The target is an ABM domain-containing protein from bacteria.

Target sequence: MIKVVFTYRTTKKDLPELMEKFAESGRNPKFHSEVTNQKIEMFQRTDGEDVYIVLDIYYNSREEFEERTRFERSLPEWNALWFVPDIKHTEVSVDVFDVL

Starting nanobody, numbered sequentially along the chain: EVQVVESGGGLVQPGGSLRLSCAASGFTSSSSALFVGWYRQAPGNQHERVAIIFGDIEGDYPDSVKGRFTISRDNAKNTGYLQMNSLKSEDTAVYYCATLGLGGGGGFVDYWGQGTQVTVSS

Predicted structure:
């Protein structure tokens, strides 16, 4: 089992847009992979005007995480949602941990 | 099942106040950050975000409501609130509460209530 930790940085002004992308990513049936996570948790912290959103996502293996990532990035609608030219958030890091 | 129910709408005169409530149930998460968003839809228009709160962080309010509307939440009651002050006729709309939960695809999914009508009329 692994945990993947996504860290995003945005601002209070742009936070609504980031949250709406998370919601669309989950509700749109085109984005539903056969690989599902085991658990997902969302955390926040503030540093001045910066807002950090942290997602802890558990998968059975690295291979399942990679397969799901390839599926999502193969979809034009996914890329149009997440990889826009005027993106207002930063993906600060993606860290993978083994669960002991 | 996750259920979201809005309440507190009604008829009010311009300059008046209302407090909307958003009761969420059916979540099994004990302490996950609960996103609460308030949206409104006037006749003939698309829905508009009027406030969000994530954890303890209020998102930026749109200029149309900034300074007049305040979002809050009570995590112990699994309830969100929208305090609406200095109401104007253009605030007339159906107000929807949305919250975030885990969807069948393993991502976050928003859940919406049926809406509560707010009418500001002299």
């Amino acid at each position: 089992m692994i945990k993947v930790v996504f860290t995003y940085r945005t601002t209070k002004k742009d936070l609504p847009e980031l949250m709406e992308k998370f919601a669309e990513s989950g509700r749109n049936p085109k984005f539903h992979s056969e690989v599902t996570n085991q658990k997902i948790e969302m955390f926040q912290r503030t540093d001045g005007e910066d807002v950090y959103i942290v997602l802890d996502i558990y998968y059975n293996s690295r291979e399942e995480f990679e397969e799901r990532t390839r599926f999502e990035r193969s979809l034009p609608e996914w890329n149009a949602l997440w990889f826009v030219p005027d993106i207002k958030h930063t993906e600060v890091s993606v860290d993978v941990f083994d669960v002991l | 099942e996750v259920q979201v129910v809005e309440s507190g709408g009604g008829l009010v005169q311009p300059g008046g106040s209302l407090r909307l409530s958003c009761a969420a149930s059916g979540f099994t998460s004990s302490s996950s950050a609960l996103f609460v968003g308030w949206y409104r839809q006037a006749p003939g228009n698309q829905h508009e975000r009027v406030a969000i709160i994530f954890g303890d962080i209020e998102g930026d309010y749109p200029d149309s409501v900034k300074g007049r509307f305040t979002i809050s939440r009570d995590n112990a009651k699994n309830t969100g609130y929208l305090q609406m002050n200095s109401l104007k006729s253009e605030d007339t709309a159906v107000y929807y509460c949305a919250t975030l939960g885990l969807g069948g695809g393993g991502g976050f999914v928003d859940y919406w209530g049926q809406g509560t009508q707010v009418t500001v009329s002299s």

All structures and binding effects described here are computed, and none has been measured.

The first mutant carries I57P in the binder's CDR2, where isoleucine rests against target residues K12, L15, Q44 and V51. The I57P variant is predicted to bind less tightly than the starting sequence, which remains the working design. No reliable pose emerges. Proline probably covers less of this patch and also constrains the loop's backbone.

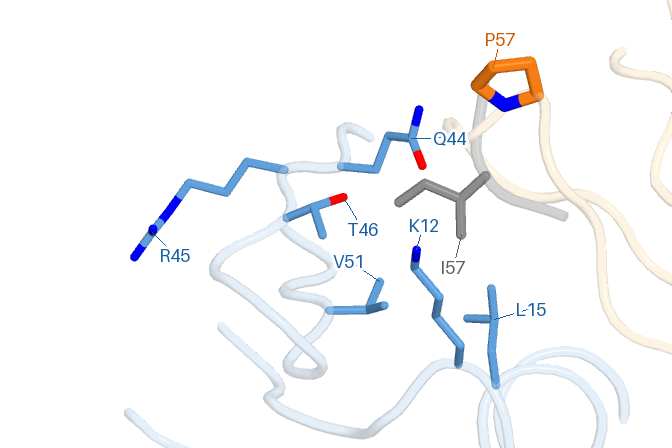
I57P overlaid on the earlier pose near target K12, L15, Q44 and V51, with the old side chain gray, the new one orange and target residues blue. Only one of the repeated predictions is pictured each time, with dashes for its possible hydrogen bonds; the text follows the consensus of the predictions, so the two can differ.

I57N puts a polar amide in place of the same isoleucine, beside target L15 and V51. The change seems to hurt predicted binding and is dropped. Its contacts are uncertain, but asparagine, though similar in size, is likely a poor partner for these nonpolar side chains.

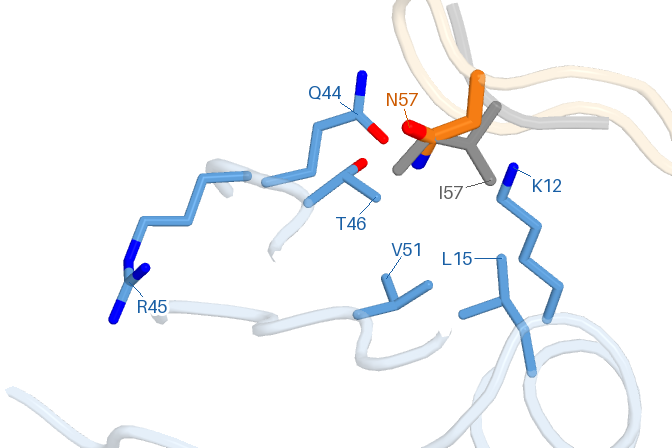
I57N overlaid on the earlier pose, with target K12, L15, Q44 and V51.

G105T adds a side chain to a CDR3 glycine whose backbone hydrogen-bonds to target R68. With this mutation, the binder is expected to bind less readily, so glycine stays. The mutant cannot be placed with confidence. The loop may need a backbone shape that glycine adopts more easily than branched threonine.

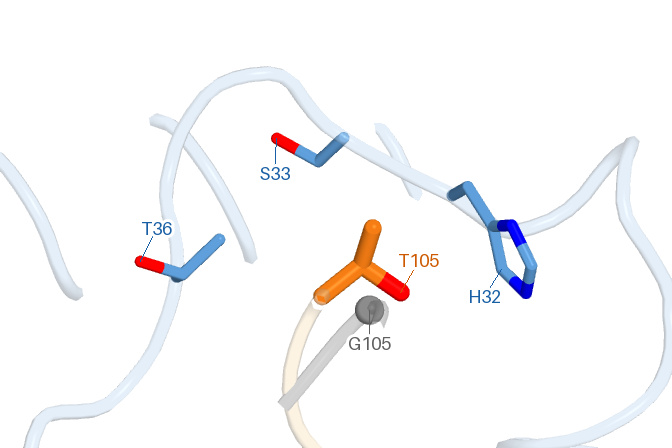
G105T with target H32, S33 and T36.

I52E introduces a negative charge in CDR2, where isoleucine lies against target L15 and P16. If the binder takes on I52E, its modelled engagement will likely be impaired, and the mutation is set aside. There is no dependable structure to inspect, though burying a carboxylate against these nonpolar residues would plausibly be costly.

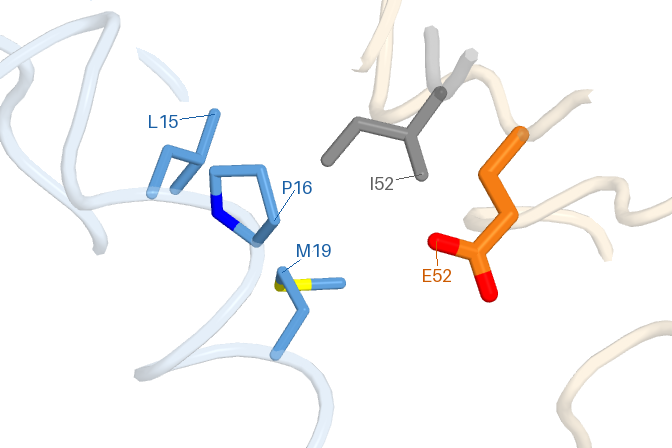
I52E with target L15, P16 and M19.

F54P replaces a CDR2 phenylalanine that contacts target M19, M42, Q44 and I53 and makes a backbone hydrogen bond to Q44. The F54P complex is predicted to be weaker than that of the working design, which stands. Its geometry is unresolved. Proline removes the large ring and lacks a backbone NH, so it could disturb both packing and local backbone structure.

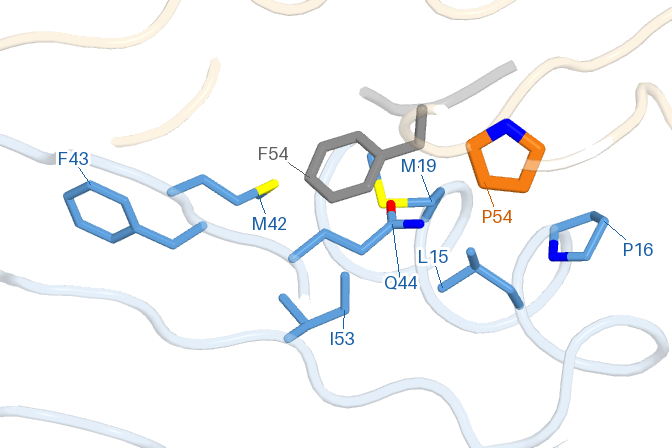
F54P with target M19, M42, Q44 and I53.

F108N alters a CDR3 residue whose ring sits against target I40, M42 and L55 while its backbone bonds to that of target G26. The change appears to harm computed binding and is not kept. No trustworthy pose results, but a small amide is unlikely to replace an aromatic ring on so hydrophobic a surface.

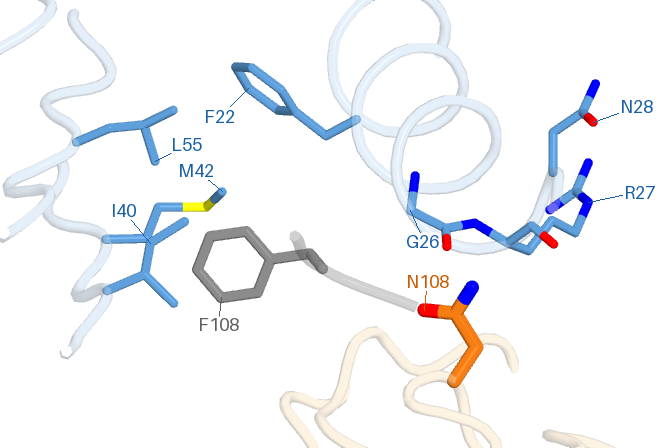
F108N overlaid on the earlier pose, with target F22, G26, I40, M42 and L55.

I57Y brings a large aromatic side chain to the binder position that touches target K12, L15, Q44 and V51. Carrying tyrosine, the binder is predicted to bind less readily, and isoleucine is retained. The binding mode is unclear. The ring may be too long and flat for a site that suits a compact, branched side chain.

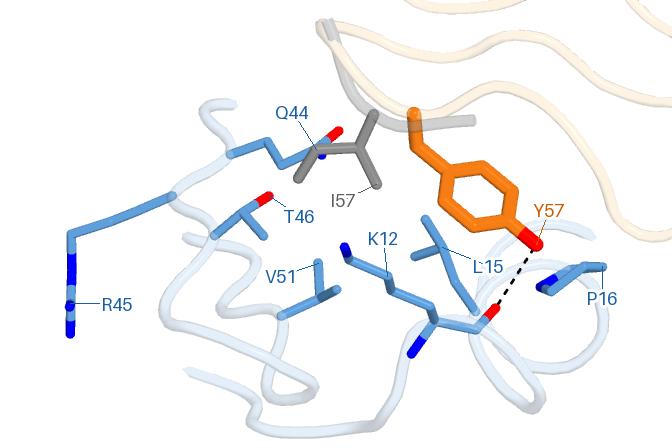
I57Y with target K12, L15, Q44 and V51.

F54L exchanges the CDR2 ring that meets target M19, M42, Q44 and I53 for a smaller aliphatic group. With this substitution, engagement is expected to be enhanced, and the mutant becomes the working design. Leucine keeps the contacts with M19, Q44 and I53 and the backbone bond to Q44, while trading M42 for target L15. It may fit more comfortably between the target's helix and strands.

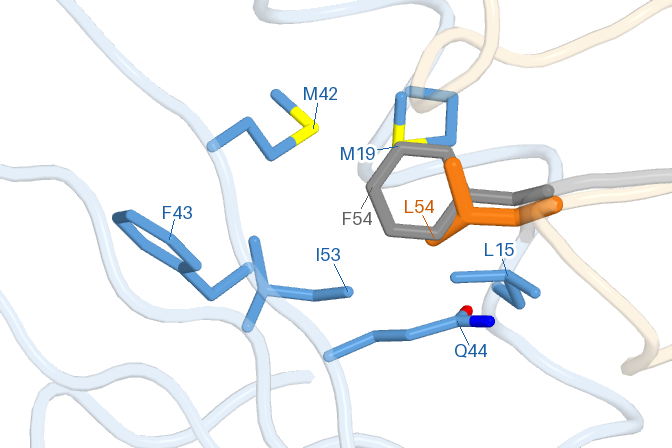
F54L with target L15, M19, M42, Q44 and I53.

F35Y adds a hydroxyl to the CDR1 ring that leans on target M19. The F35Y variant is modelled to bind about as tightly as the working design and is not adopted. Tyrosine still touches M19, and binder R49 gains packing against target E20. The ring common to both residues probably does the work here.

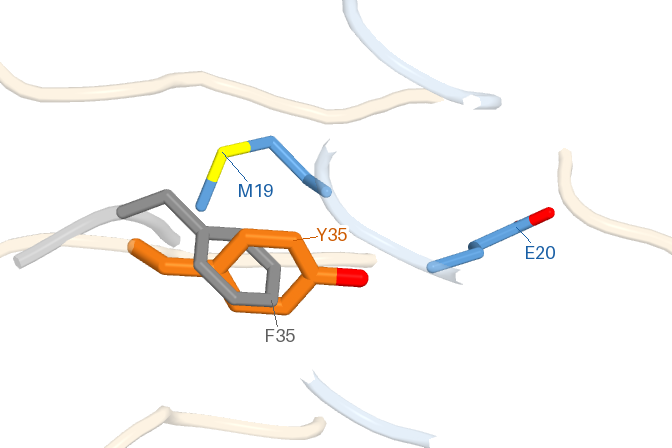
F35Y with target M19 and E20.

L102I moves the branch point of a CDR3 side chain that contacts target I40. The change seems to help predicted binding and joins F54L in the working design. Isoleucine still meets I40, while target E20 loses its hydrogen bond with binder Y39 and its salt bridge with binder R49. These contacts do not explain the gain, although branching nearer the backbone might steady the loop.

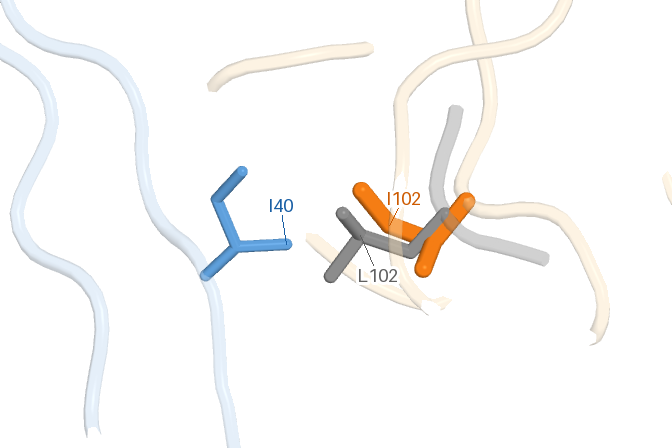
L102I with target I40.

D60T changes a CDR2 aspartate that lies against target K12 and K13 and shares a backbone hydrogen bond with K12. The binder is now expected to bind less readily, so the mutation is discarded. Threonine contacts target P16 instead, and binder I52 loses touch with target L15, although binder Y39 and R49 regain their bonds to target E20. A branched side chain here may push CDR2 out of position.

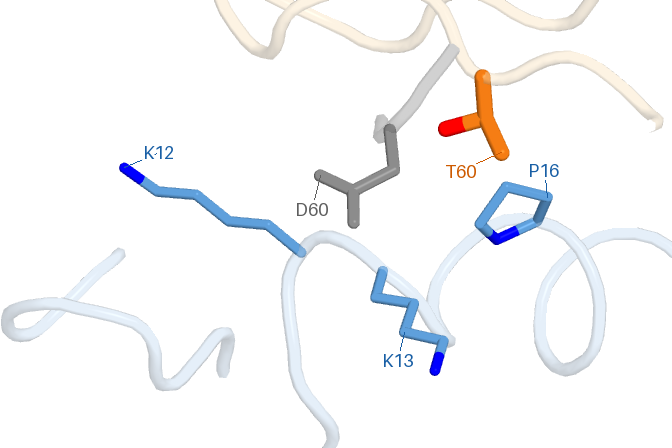
D60T with target K12, K13 and P16.

L54N puts an amide where the binder's leucine currently touches target L15, M19, M42 and Q44. If the binder takes on L54N, its computed engagement will likely be preserved, and leucine stays. Asparagine gives up L15 and M42 but hydrogen-bonds to Q44 through both backbone and side chain. Binder I57 trades target V51 for L15, and the bonds to target E20 return. The polar gains may offset the lost packing.

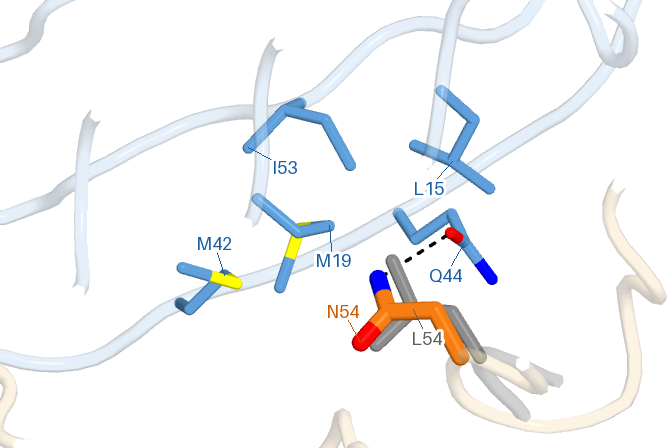
L54N with target L15, M19, M42 and Q44.

D60A trims the binder's aspartate beside target K12 and K13 to a methyl group. The D60A complex is predicted to be about as tight as before, leaving the working design unchanged. Alanine keeps the backbone bond to K12 and the contact with K13. Elsewhere, the bonds to target E20 return and binder I57 reaches target L15, while binder D110 leaves target A23. The negative charge appears dispensable despite the neighboring lysines.

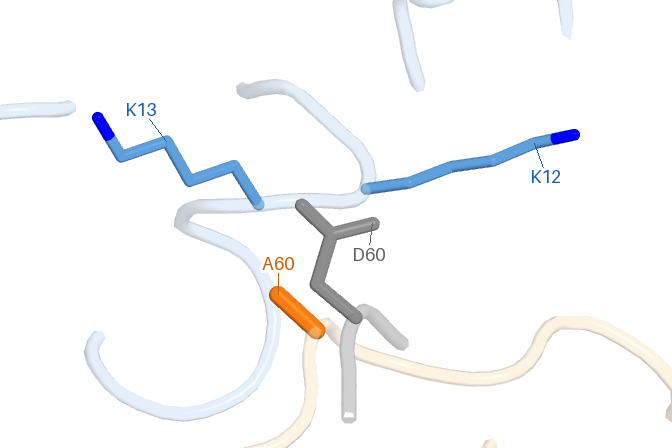
D60A with target K12 and K13.

G101V places a branched side chain at a CDR3 position with no persistent target contact. The change appears to help modelled binding and is carried forward. Valine has no steady contact either, but binder L34 now reaches target M42, and binder Y39 and R49 recover their bonds to target E20. The benefit is probably indirect, perhaps through a more ordered CDR3 that positions other residues better.

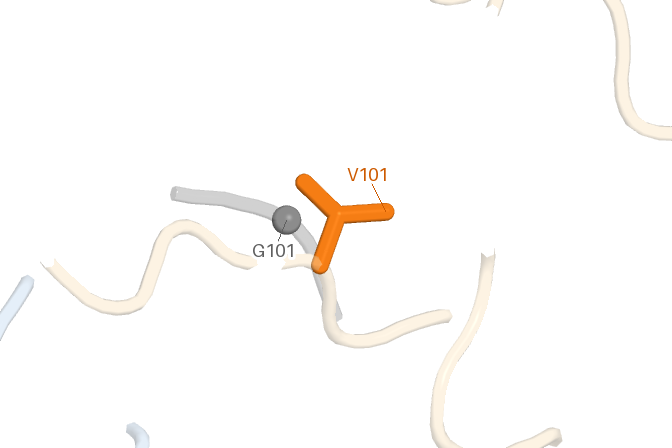
G101V, with no target residue near enough to be drawn.

E58I replaces a CDR2 glutamate that only grazes target K12. With isoleucine there, the binder is predicted to bind much as before, and the mutation is left out. The new side chain is just as marginal to K12, and binder I52 loses a contact with target M19. This position seems too peripheral for the swap from charged to nonpolar to matter.

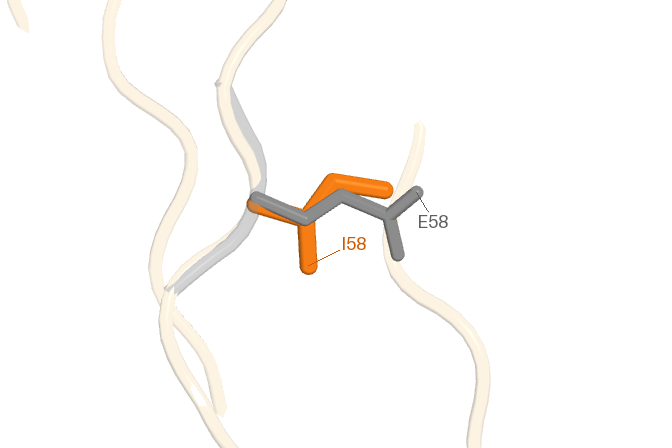
E58I, with no target residue near enough to be drawn.

I102M substitutes a longer, unbranched side chain for the CDR3 isoleucine, which now rests on target I40 and E41. If the binder takes on methionine, its engagement is expected to be severely impaired, so isoleucine remains. No convincing pose is found. Since both residues are nonpolar, shape or flexibility is the likely cause, consistent with the earlier preference for isoleucine over leucine.

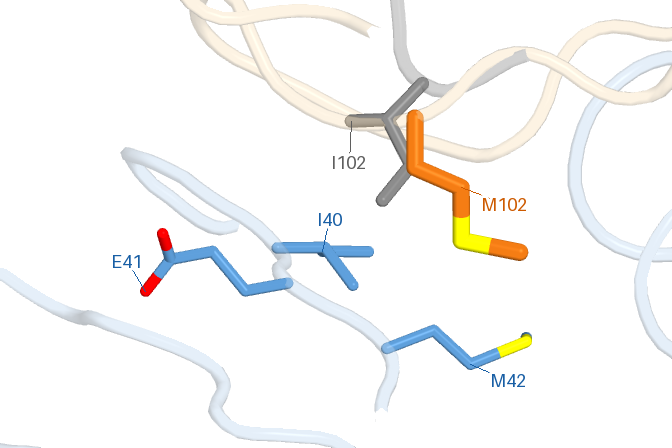
I102M with target I40, E41 and M42.

I57G removes the CDR2 side chain that at this stage spans target K12, L15, Q44, T46 and V51. The I57G variant is predicted to bind far less tightly than the working design and is rejected. Its placement is uncertain, but glycine presumably leaves the patch uncovered and loosens the loop. Like proline, asparagine and tyrosine, it lacks isoleucine's branched aliphatic shape.

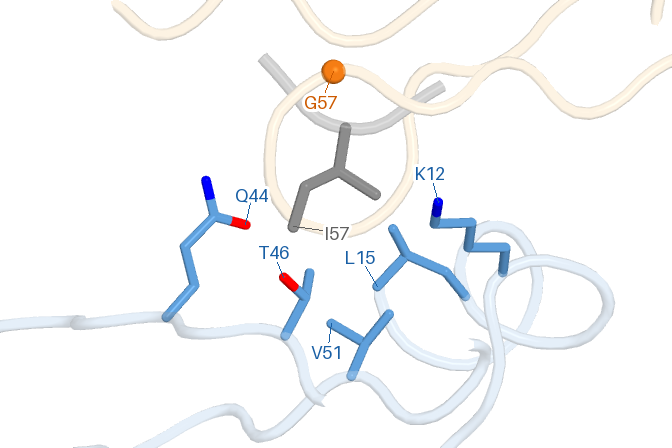
I57G overlaid on the earlier pose, with target K12, L15, Q44, T46 and V51.

L54H introduces an imidazole where the binder's leucine contacts target L15, M19 and Q44, with a backbone bond to Q44. The change seems to hurt computed binding badly, and leucine is kept. No reliable complex is available to show why. Asparagine is tolerated, so polarity alone is an unlikely cause, and a ring that is both rigid and polar may be unable to pack or hydrogen-bond well here.

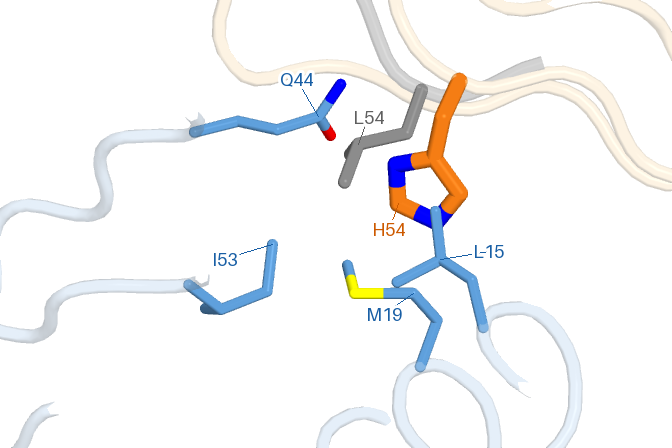
L54H with target L15, M19, Q44 and I53.

D60G deletes the side chain of the CDR2 aspartate that touches target K12 and K13 and bonds to the K12 backbone. The binder is now predicted to bind more readily, and this mutant becomes the working design. Glycine loses the backbone bond and only brushes target K13 and P16, while binder Y39 gains packing against target E20. With alanine neutral and threonine unfavorable, less bulk and a freer backbone may let the neighboring interface settle.

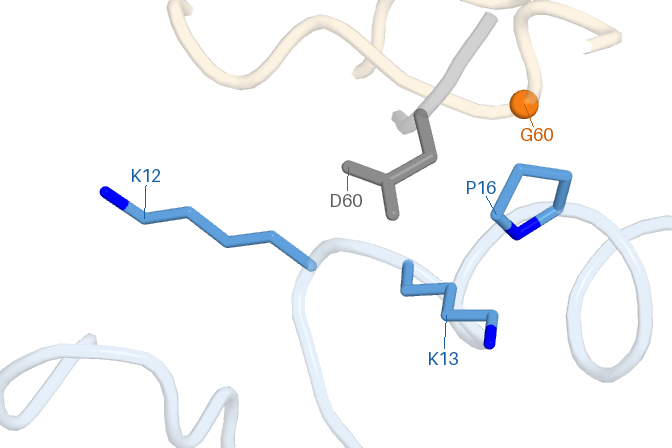
D60G with target K12, K13 and P16.

The best design overall combines F54L, D60G, G101V and L102I. It is predicted to bind far better than the starting nanobody, and its interface is modelled with confidence.

Final sequence: EVQVVESGGGLVQPGGSLRLSCAASGFTSSSSALFVGWYRQAPGNQHERVAIILGDIEGGYPDSVKGRFTISRDNAKNTGYLQMNSLKSEDTAVYYCATLVIGGGGGFVDYWGQGTQVTVSS

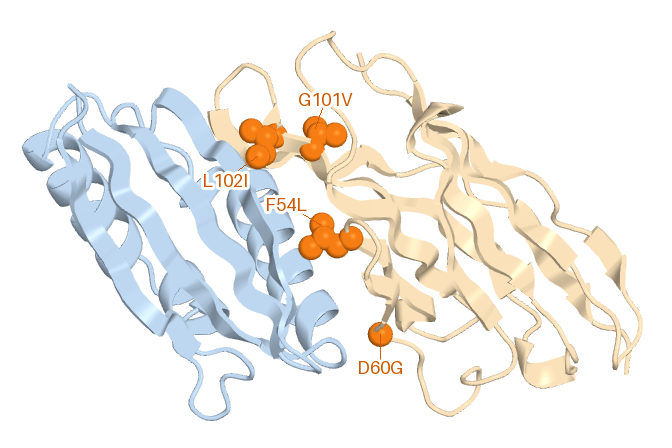
The final complex, with the target pale blue, the binder pale orange and the changes F54L, D60G, G101V and L102I as orange spheres.

Against this target, the predictions favor well-fitted nonpolar side chains on neighboring patches of helix and strand. In CDR2, binder I57 covers target K12, L15, Q44, T46 and V51, and isoleucine outperforms every replacement tried. Binder position 54 suits a medium-sized residue against target M19 and Q44, either leucine or a hydrogen-bonding asparagine. In CDR3, the preference is for isoleucine at 102, against target I40 and E41, and phenylalanine at 108, against target F22, I40, M42 and L55.

Around these, binder L34, F35, I52 and L100 meet target M42, M19, P16 and A23, respectively, with tyrosine also acceptable at 35. Polar contacts complete the modelled interface: binder Y39 and R49 engage target E20, and binder D110 pairs with target R27. Binder positions with little direct contact matter too, with valine favored at 101 and glycine at 60, probably through loop shape.

The predictions argue against giving the binder proline or histidine at 54, glutamate at 52, threonine at 60 or 105, methionine at 102 or asparagine at 108. At 57 they disfavor proline, asparagine, tyrosine and glycine, suggesting that both the shape and the hydrophobicity of that side chain should be preserved.